How does a small helical protein grip a site made largely of loops? On this target, a phospholipase/carboxylesterase/thioesterase domain-containing protein from Pseudomonadota, the site mixes greasy side chains with backbone groups that can form hydrogen bonds. A binder has to cover the first without leaving the second buried and unpaired.

The target sequence: MNFPKIVNGASLKPRSGQPPENIVLLLHGFGSSGSDMIALAPAWQEALPDTLFLAPHAPQRCGMMGAGYQWWGLSGFAPSALAAGAASAAPAVDAFIDRKLDQYGLTEADLALVGFSQGTMMALQIGLRRPRAVAAVVGYSGMLAGSAGLENGGLPKPPVLLIHGTADPVVPVAALHMSESQLKHLGVNVTTHLSYGVAHNVDPVGLRLGRDFVAERFARSSS

The starting design, a 63-residue minibinder with three helices: MEKSFKEQLIENLEKLKPEGNEEEKKKIEEMIEEAKKAEKDEELAGLVLINMELYHVIKKRNQ

Structure prediction before any mutation:
Amino acid sequence: MNFPKIVNGASLKPRSGQPPENIVLLLHGFGSSGSDMIALAPAWQEALPDTLFLAPHAPQRCGMMGAGYQWWGLSGFAPSALAAGAASAAPAVDAFIDRKLDQYGLTEADLALVGFSQGTMMALQIGLRRPRAVAAVVGYSGMLAGSAGLENGGLPKPPVLLIHGTADPVVPVAALHMSESQLKHLGVNVTTHLSYGVAHNVDPVGLRLGRDFVAERFARSSS
Amino acid sequence: MEKSFKEQLIENLEKLKPEGNEEEKKKIEEMIEEAKKAEKDEELAGLVLINMELYHVIKKRNQ
């Protein structure tokens, strides 16, 4: 049984001009693209000059609503759709990560996952289930899709930063508080930031906080 | 003072509804009724997914 292969997207090479010492994987939201998501990377390069930024397109097109991509289809009212969708999409992302880490001779300790909206759900799904801890997970404007299999305590627990606008009309800010509570119960070191008055987007303070979180974690992993 | 997850979702749907076409308005009304029935926050997760799609479609069309 095959899953769709992630092969297209955007990237930003290390500013240093050298082979990457780290990878930041940028996971876009529903209906967006890697080309849109990579736009976050230039603001991070000053602090992360040896980092390769990868922003793949999700493997499914948003067929009925125009241009853009999705990690899985958002349909139906079923409570389980969120967890099932994230789980169904995970193998393609995992395979992409494995190929990129192998390609550059890196490990999970050299990888940070950064998501927005649906991409945050993917970042948490993946980051909490890798066989070795990733350096960091940063989630913007999203939520934990499901906790199945995480209760058993056998997997490493990466540090997580969740950032959310208090005026978000798409994912209510209450979802941040729920995700924080769930992650704490699972023993995950989670930090949160509320972007007061911000809607469904990433504000300048939130972008900087995510950058600094990742930079600090990469510095710890290199020692 | 603090709104519940259910209350926040319903409020957001009410604000989005007038921007939708007739079919979208009817769908949003169904989502609001489903949200009112929910006894657990996890039952609301599917509605967040659909709100992502509707919000994207409606806002892109209005750009």
């Amino acid at each position: 049984m095959n899953f769709p292969k992630i092969v297209n997207g955007a990237s930003l090479k290390p500013r240093s001009g050298q082979p990457p010492e780290n990878i930041v994987l940028l996971l876009h939201g529903f209906g967006s693209s890697g080309s849109d998501m990579i736009a976050l990377a230039p603001a991070w390069q000053e602090a992360l000059p040896d980092t390769l930024f990868l922003a793949p397109h999700a493997p499914q097109r948003c067929g009925m609503m125009g241009a853009g991509y999705q990690w899985w289809g958002l349909s139906g009212f079923a409570p389980s759709a969120l967890a099932a969708g994230a789980a169904s999409a995970a193998p393609a992302v995992d395979a992409f990560i494995d190929r990129k880490l192998d390609q550059y001779g890196l490990t999970e300790a050299d990888l940070a996952l950064v998501g927005f909206s649906q991409g945050t759900m993917m970042a948490l799904q993946i980051g909490l289930r890798r066989p070795r801890a990733v350096a960091a997970v940063v989630g913007y404007s999203g939520m934990l899709a499901g906790s199945a299999g995480l209760e058993n305590g056998g997997l490493p627990k990466p540090p997580v930063l969740l950032i959310h606008g208090t005026a978000d009309p798409v994912v209510p800010v209450a979802a941040l508080h729920m995700s924080e509570s769930q992650l704490k119960h699972l023993g995950v070191n989670v930090t949160t930031h509320l972007s007061y008055g911000v809607a469904h987007n990433v504000d300048p303070v939130g972008l900087r906080l995510g950058r600094d979180f990742v930079a600090e974690r990469f510095a710890r992993s290199s020692s | 003072m603090e709104k519940s997850f259910k209350e926040q979702l319903i409020e957001n749907l009410e604000k989005l509804k007038p921007e939708g076409n007739e079919e979208e308005k009817k769908k949003i009304e169904e989502m609001i009724e489903e949200a009112k029935k929910a006894e657990k926050d996890e039952e609301l997760a599917g509605l967040v997914l659909i709100n992502m799609e509707l919000y994207h479609v409606i806002k892109k069309r209005n750009q």

Every structure and outcome here is a computed prediction, with no binding measurements behind it. Each mutant is built on the best design so far, the baseline, and compared with it. Changes are always to the binder.

The first mutant is F5R. In helix 1, F5 rests against the target's A174, A175 and M178. Predicted affinity decreases sharply, and the mutant has no reliable docked position. Arginine probably brings a charge to a nonpolar patch better suited to an aromatic ring.

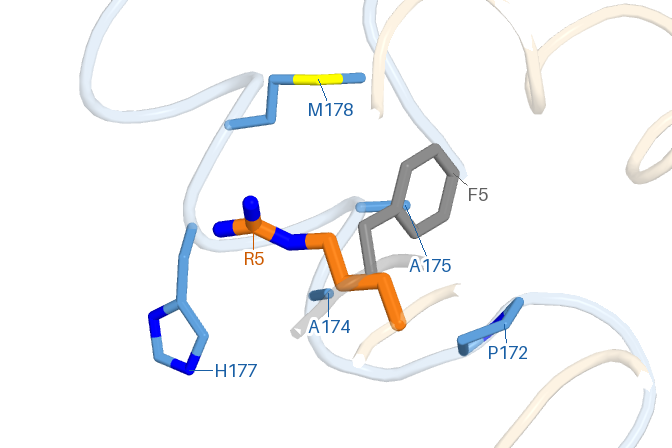
F5R near target P172, A174, A175 and M178, with the old side chain gray, the new one orange and target residues blue. In every panel, a dashed line is a polar contact in that particular model; the text goes by what most predictions agree on, which may be fewer bonds.

G46L/H56L alters helix 3, where G46 grazes target F77, A78 and P79, and H56 lies against target F30 and G31. It ranks worse. Its placement on the target is uncertain, so contacts cannot show which leucine is responsible.

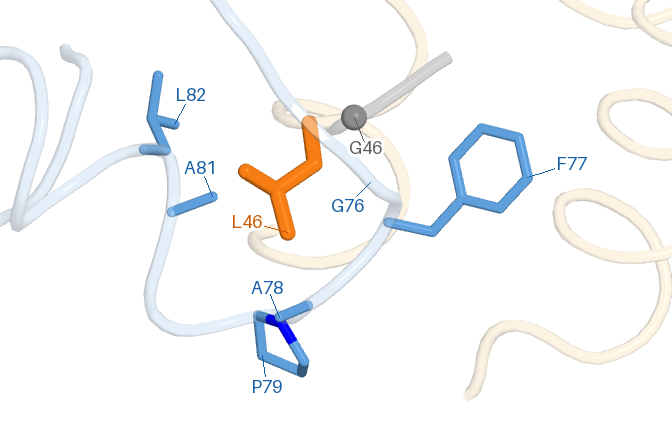
G46L beside target F77, A78, P79 and L82.

E53Q removes the charge from a helix 3 residue that touches target F30. The mutant is predicted to bind much more tightly and becomes the baseline. Q53 keeps F30 and adds target L74, while neighboring M52 gains target Q118. Glutamine has nearly the shape of glutamate, so the likely benefit is that a neutral amide costs less to bury between hydrophobic residues.

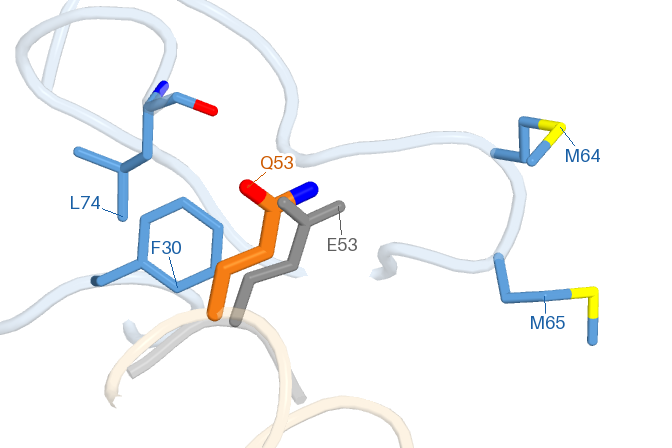
E53Q with target F30, M64, M65 and L74.

Next door, M52S shortens a side chain that reaches target F30, L74, Q118 and V170. Predicted affinity decreases steeply. Serine only brushes target S117 and V170, presumably leaving a hollow where methionine links several parts of the site.

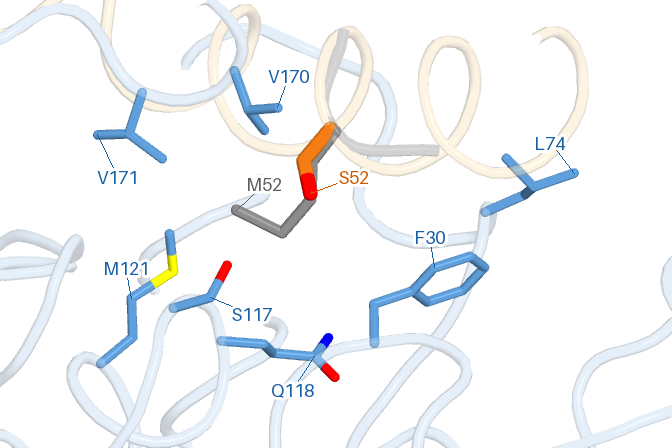
M52S among target F30, L74, S117, Q118 and V170.

L47W enlarges a helix 3 residue that leans on target F77. The ranking hardly moves, and the baseline stays. Tryptophan still touches only F77, so its extra surface seems to find nothing new to cover.

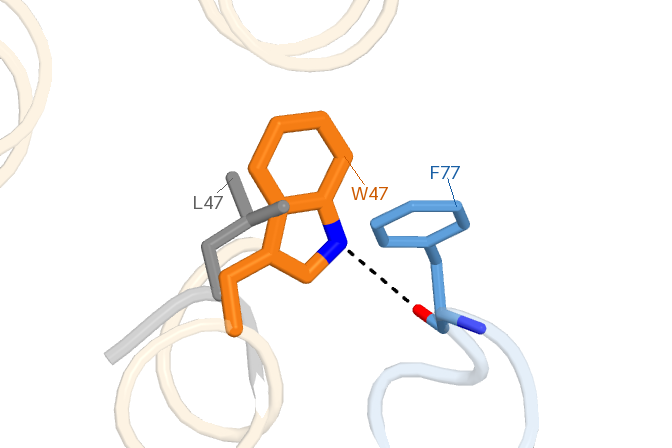
L47W next to target F77.

E43Y/Q53W introduces two aromatics. E43 skims target F77 and P79, while Q53 sits against target F30 and L74. This mutant ranks far worse. Y43 settles on P79 and W53 keeps both of glutamine's partners, so the contacts offer little explanation. Crowding at 53 is plausible, but the tyrosine could also be at fault.

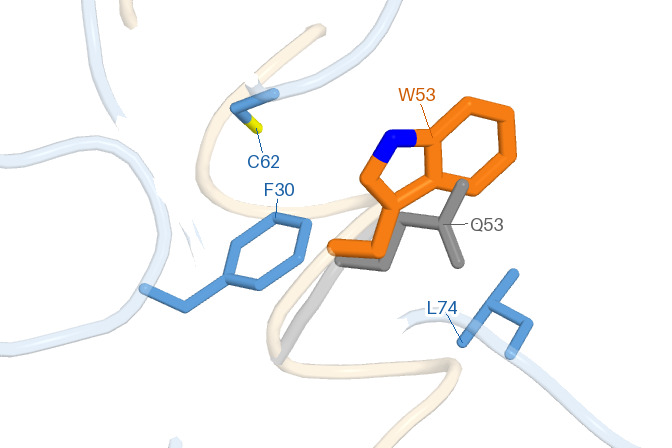
Q53W with target F30, C62 and L74.

In A45L/L49Y, both in helix 3, the alanine is only just in reach of target L82 and M143, and the leucine nestles among target W72, L74, L82 and M121. Predicted affinity increases, and both changes carry forward. L45 packs against target M143 and M178. Y49 retains the leucine's partners and adds hydrogen bonds to the target's W72 backbone and Q118. Fuller packing, new polar bonds or both could account for the gain.

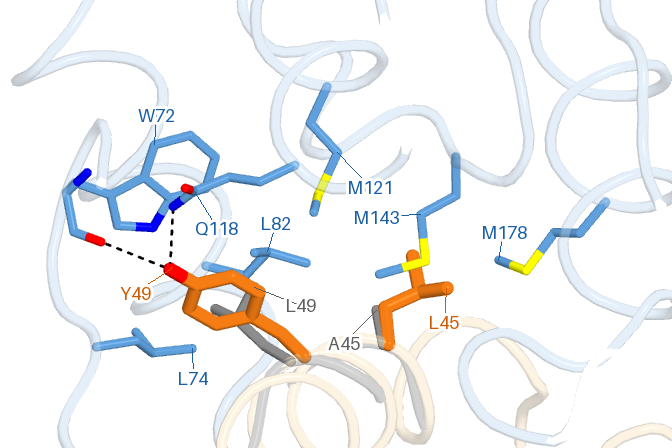
A45L/L49Y among target W72, L74, L82, Q118, M121, M143 and M178.

Y55F takes the hydroxyl off a ring that lies on target P169 and V170. Predicted affinity is essentially unchanged, so tyrosine stays. Phenylalanine covers the same two residues, suggesting that the hydroxyl adds little.

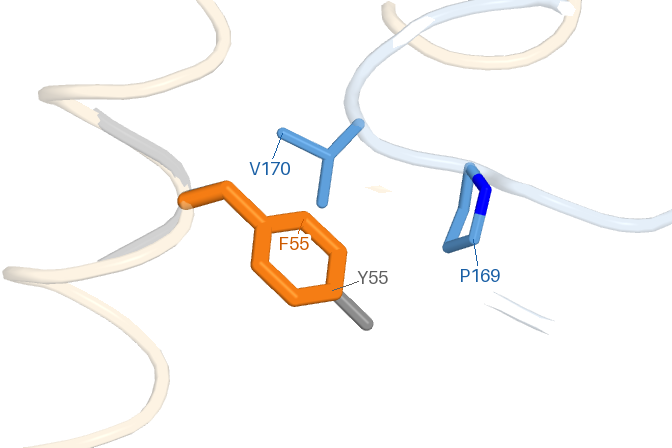
Y55F over target P169 and V170.

L47V trims the leucine that meets target F77. It ranks about level with the baseline and is not kept. Valine still reaches F77, and with leucine and tryptophan faring alike, this position appears to accept a wide range of hydrophobic sizes.

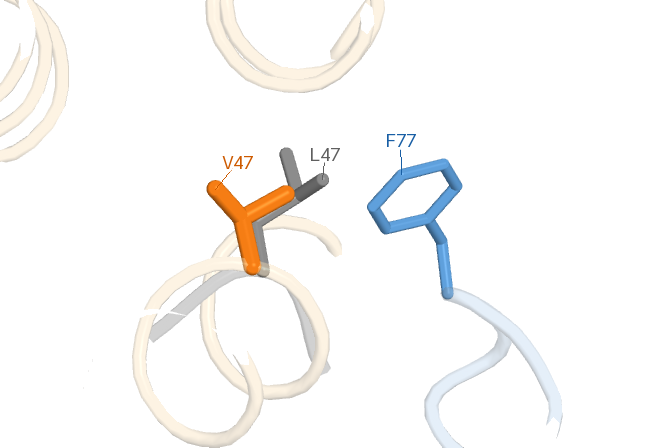
L47V beside target F77.

N12D/E30V changes helices 1 and 2. N12 touches target P169 and hydrogen-bonds to its backbone, and the binder's E30 contacts target F77. There is no clear shift in predicted affinity, and the baseline holds. D12 stays on P169 without the hydrogen bond, while V30 keeps F77. Either that bond matters little or its loss is offset, perhaps by new contacts from helix 3 to target M64 and M65.

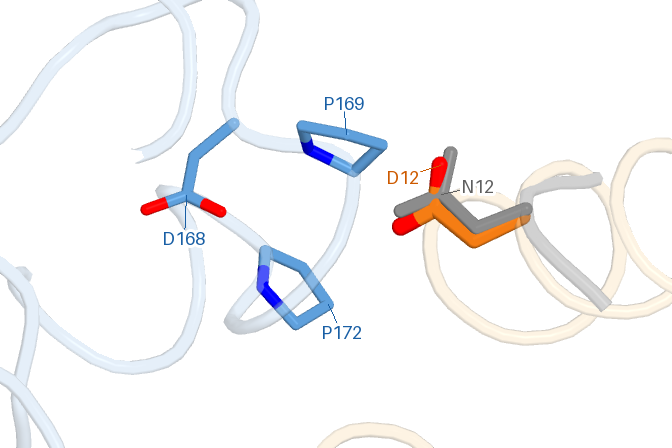
N12D near target D168, P169 and P172.

E30P/E43I/I50L changes three binder residues around target F77. E30 rests on it, E43 grazes it and target P79, and I50 touches both it and target L74. The mutant is predicted to bind more weakly. P30 loses steady contact, I43 packs on P79, and L50 keeps F77 but lets go of L74. Proline may disturb helix 2, and leucine may fit less well than isoleucine, but their effects cannot be separated.

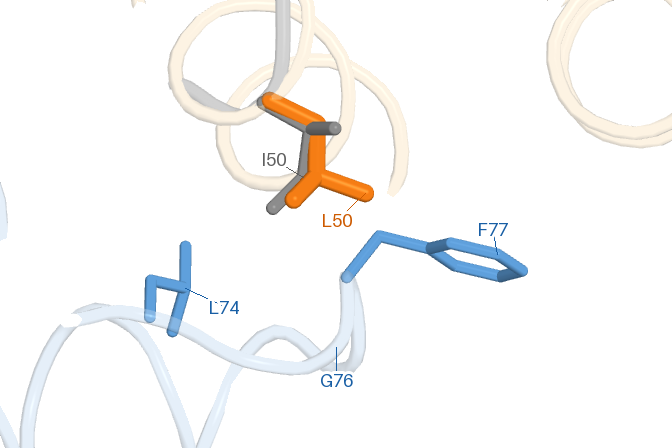
I50L with target L74, G76 and F77.

L9M/L47G replaces two leucines, L9 on target P172 and L47 on target F77. It ranks much worse. Both new residues make only glancing contact with those partners, and the binder's K27 also loses F77. Unlike valine or tryptophan, glycine offers no side chain and tends to loosen a helix, which makes it a likely culprit, though M9 may contribute.

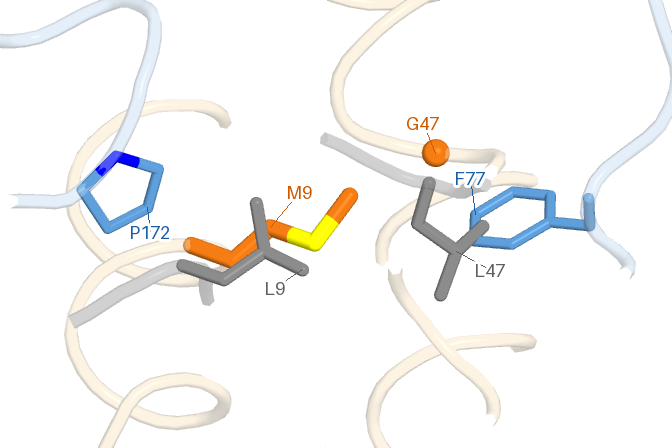
L9M/L47G beside target P172 and F77.

G46P/Y49M/N51L reworks helix 3. G46 lightly touches the target from L74 to L82, Y49 hydrogen-bonds to target W72 and Q118, and N51 bonds to the backbone of target P169 and V170. Predicted affinity increases, making this the new baseline.

P46 now packs against target F77, A78, P79 and L82. M49 sits among target W72, G73, L74, L82 and M121, and L51 lies on V170. The hydrogen bonds from 49 and 51 are gone, although Q53 gains one to the L74 backbone and N12 one to the backbone of target D168. Closer nonpolar packing may outweigh the lost bonds, but no single change can claim the credit.

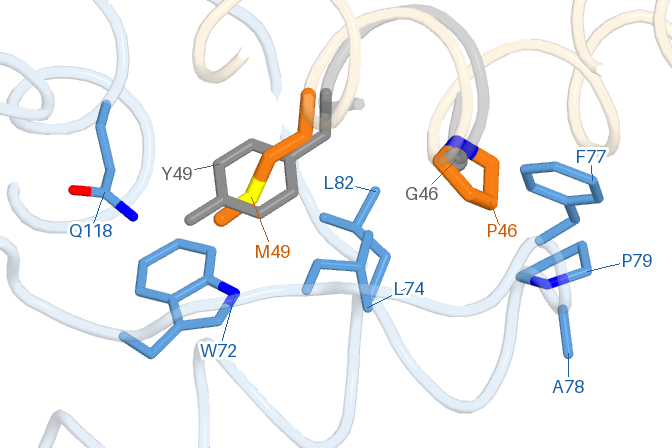
G46P/Y49M among target W72, L74, F77, A78, P79, L82 and Q118.

F5E/L51F changes the phenylalanine covering target P172, A174, A175 and M178, along with the leucine on target V170. The mutant is predicted to bind far more weakly, and no dependable pose emerges. As with F5R, a charge on this nonpolar patch is the likely problem, though F51 is not tested alone.

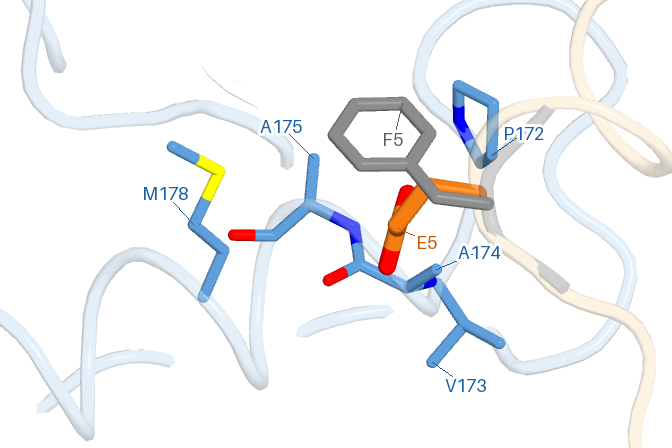
F5E laid onto the baseline's pose, near target P172, A174, A175 and M178.

P46E/V57M swaps the proline against target F77, A78, P79 and L82, plus a valine with no steady target contact. It ranks about the same, so neither change is kept. M57 also stays clear, while E46 packs on target L74, F77, A81 and L82 and hydrogen-bonds to the backbone of S80, A81 and L82. Backbone NH groups at the start of a helix suit a carboxylate, which may let glutamate stand in for proline.

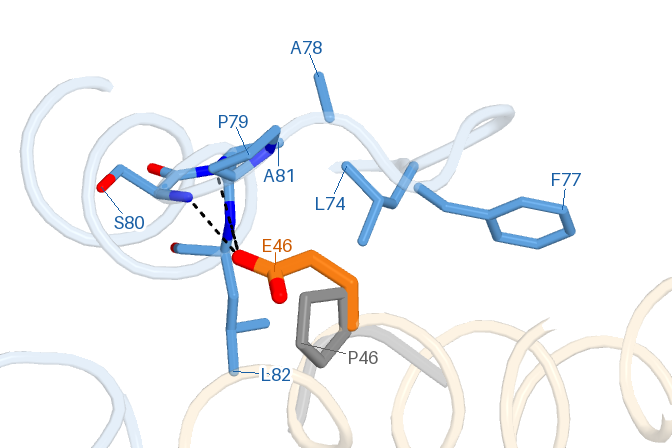
P46E with target L74, F77, P79, S80, A81 and L82.

N12H/L45F/Q53H installs three rings. N12 bonds to the backbone of target D168 and P169, L45 touches target M143 and M178, and Q53 packs on target F30 and L74 while bonding to the L74 backbone. Predicted affinity decreases. H12 keeps the bond to D168 but not P169, F45 adds target L82, and H53 keeps its packing but loses its hydrogen bond. The binder's V48 also slips off target V171 and P172, hinting that the rings displace helix 3.

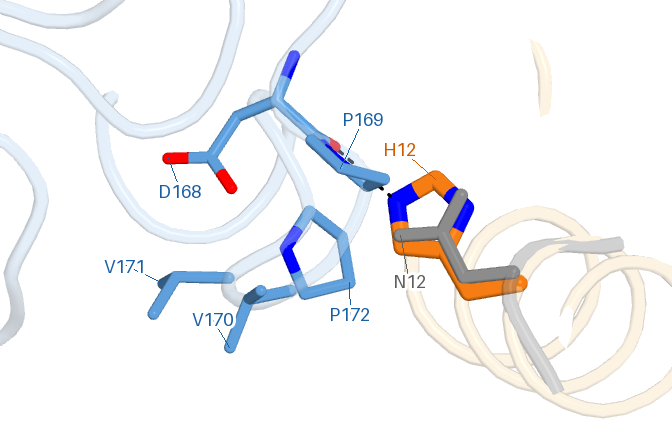
N12H near target D168, P169, V170, V171 and P172.

The best design overall is the starting sequence with A45L/G46P/L49M/N51L/E53Q. It ranks far better than the start, and its predicted interface is confident.

Its sequence: MEKSFKEQLIENLEKLKPEGNEEEKKKIEEMIEEAKKAEKDEELLPLVMILMQLYHVIKKRNQ

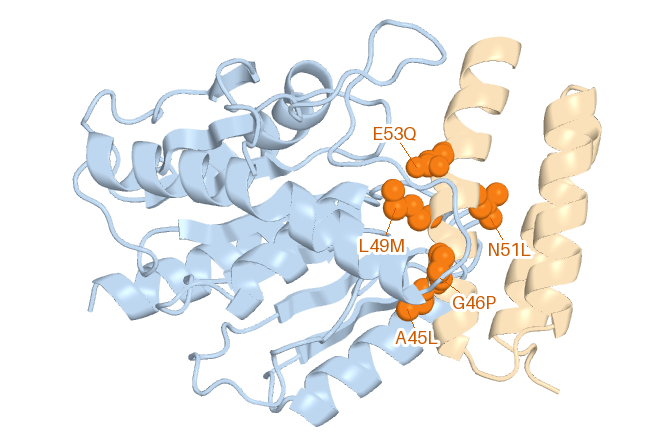
The final complex, with the target pale blue, the binder pale orange and side chains that differ from the start as orange spheres.

For this target, the predictions favor a mostly hydrophobic helix 3, supported by helix 1. The clearest preferences, each backed by a single change, are phenylalanine over arginine at 5 on the target's A174, A175 and M178 patch, methionine over serine at 52 near target Q118 and V170, and neutral glutamine over glutamate at 53 against target F30 and L74.

With evidence only from combined changes, they also favor leucine at 45 on target M143 and M178, methionine at 49 among target W72, L74 and L82, and leucine at 51 on target V170. Position 46 takes proline for packing or glutamate for backbone hydrogen bonds. Position 47 accepts valine, leucine or tryptophan against target F77, and 55 takes either tyrosine or phenylalanine.

They argue against a charge at 5, glutamate at 53 and a small polar residue at 52. Glycine at 47 and rings at 53 also look best avoided, though each appears only alongside other changes.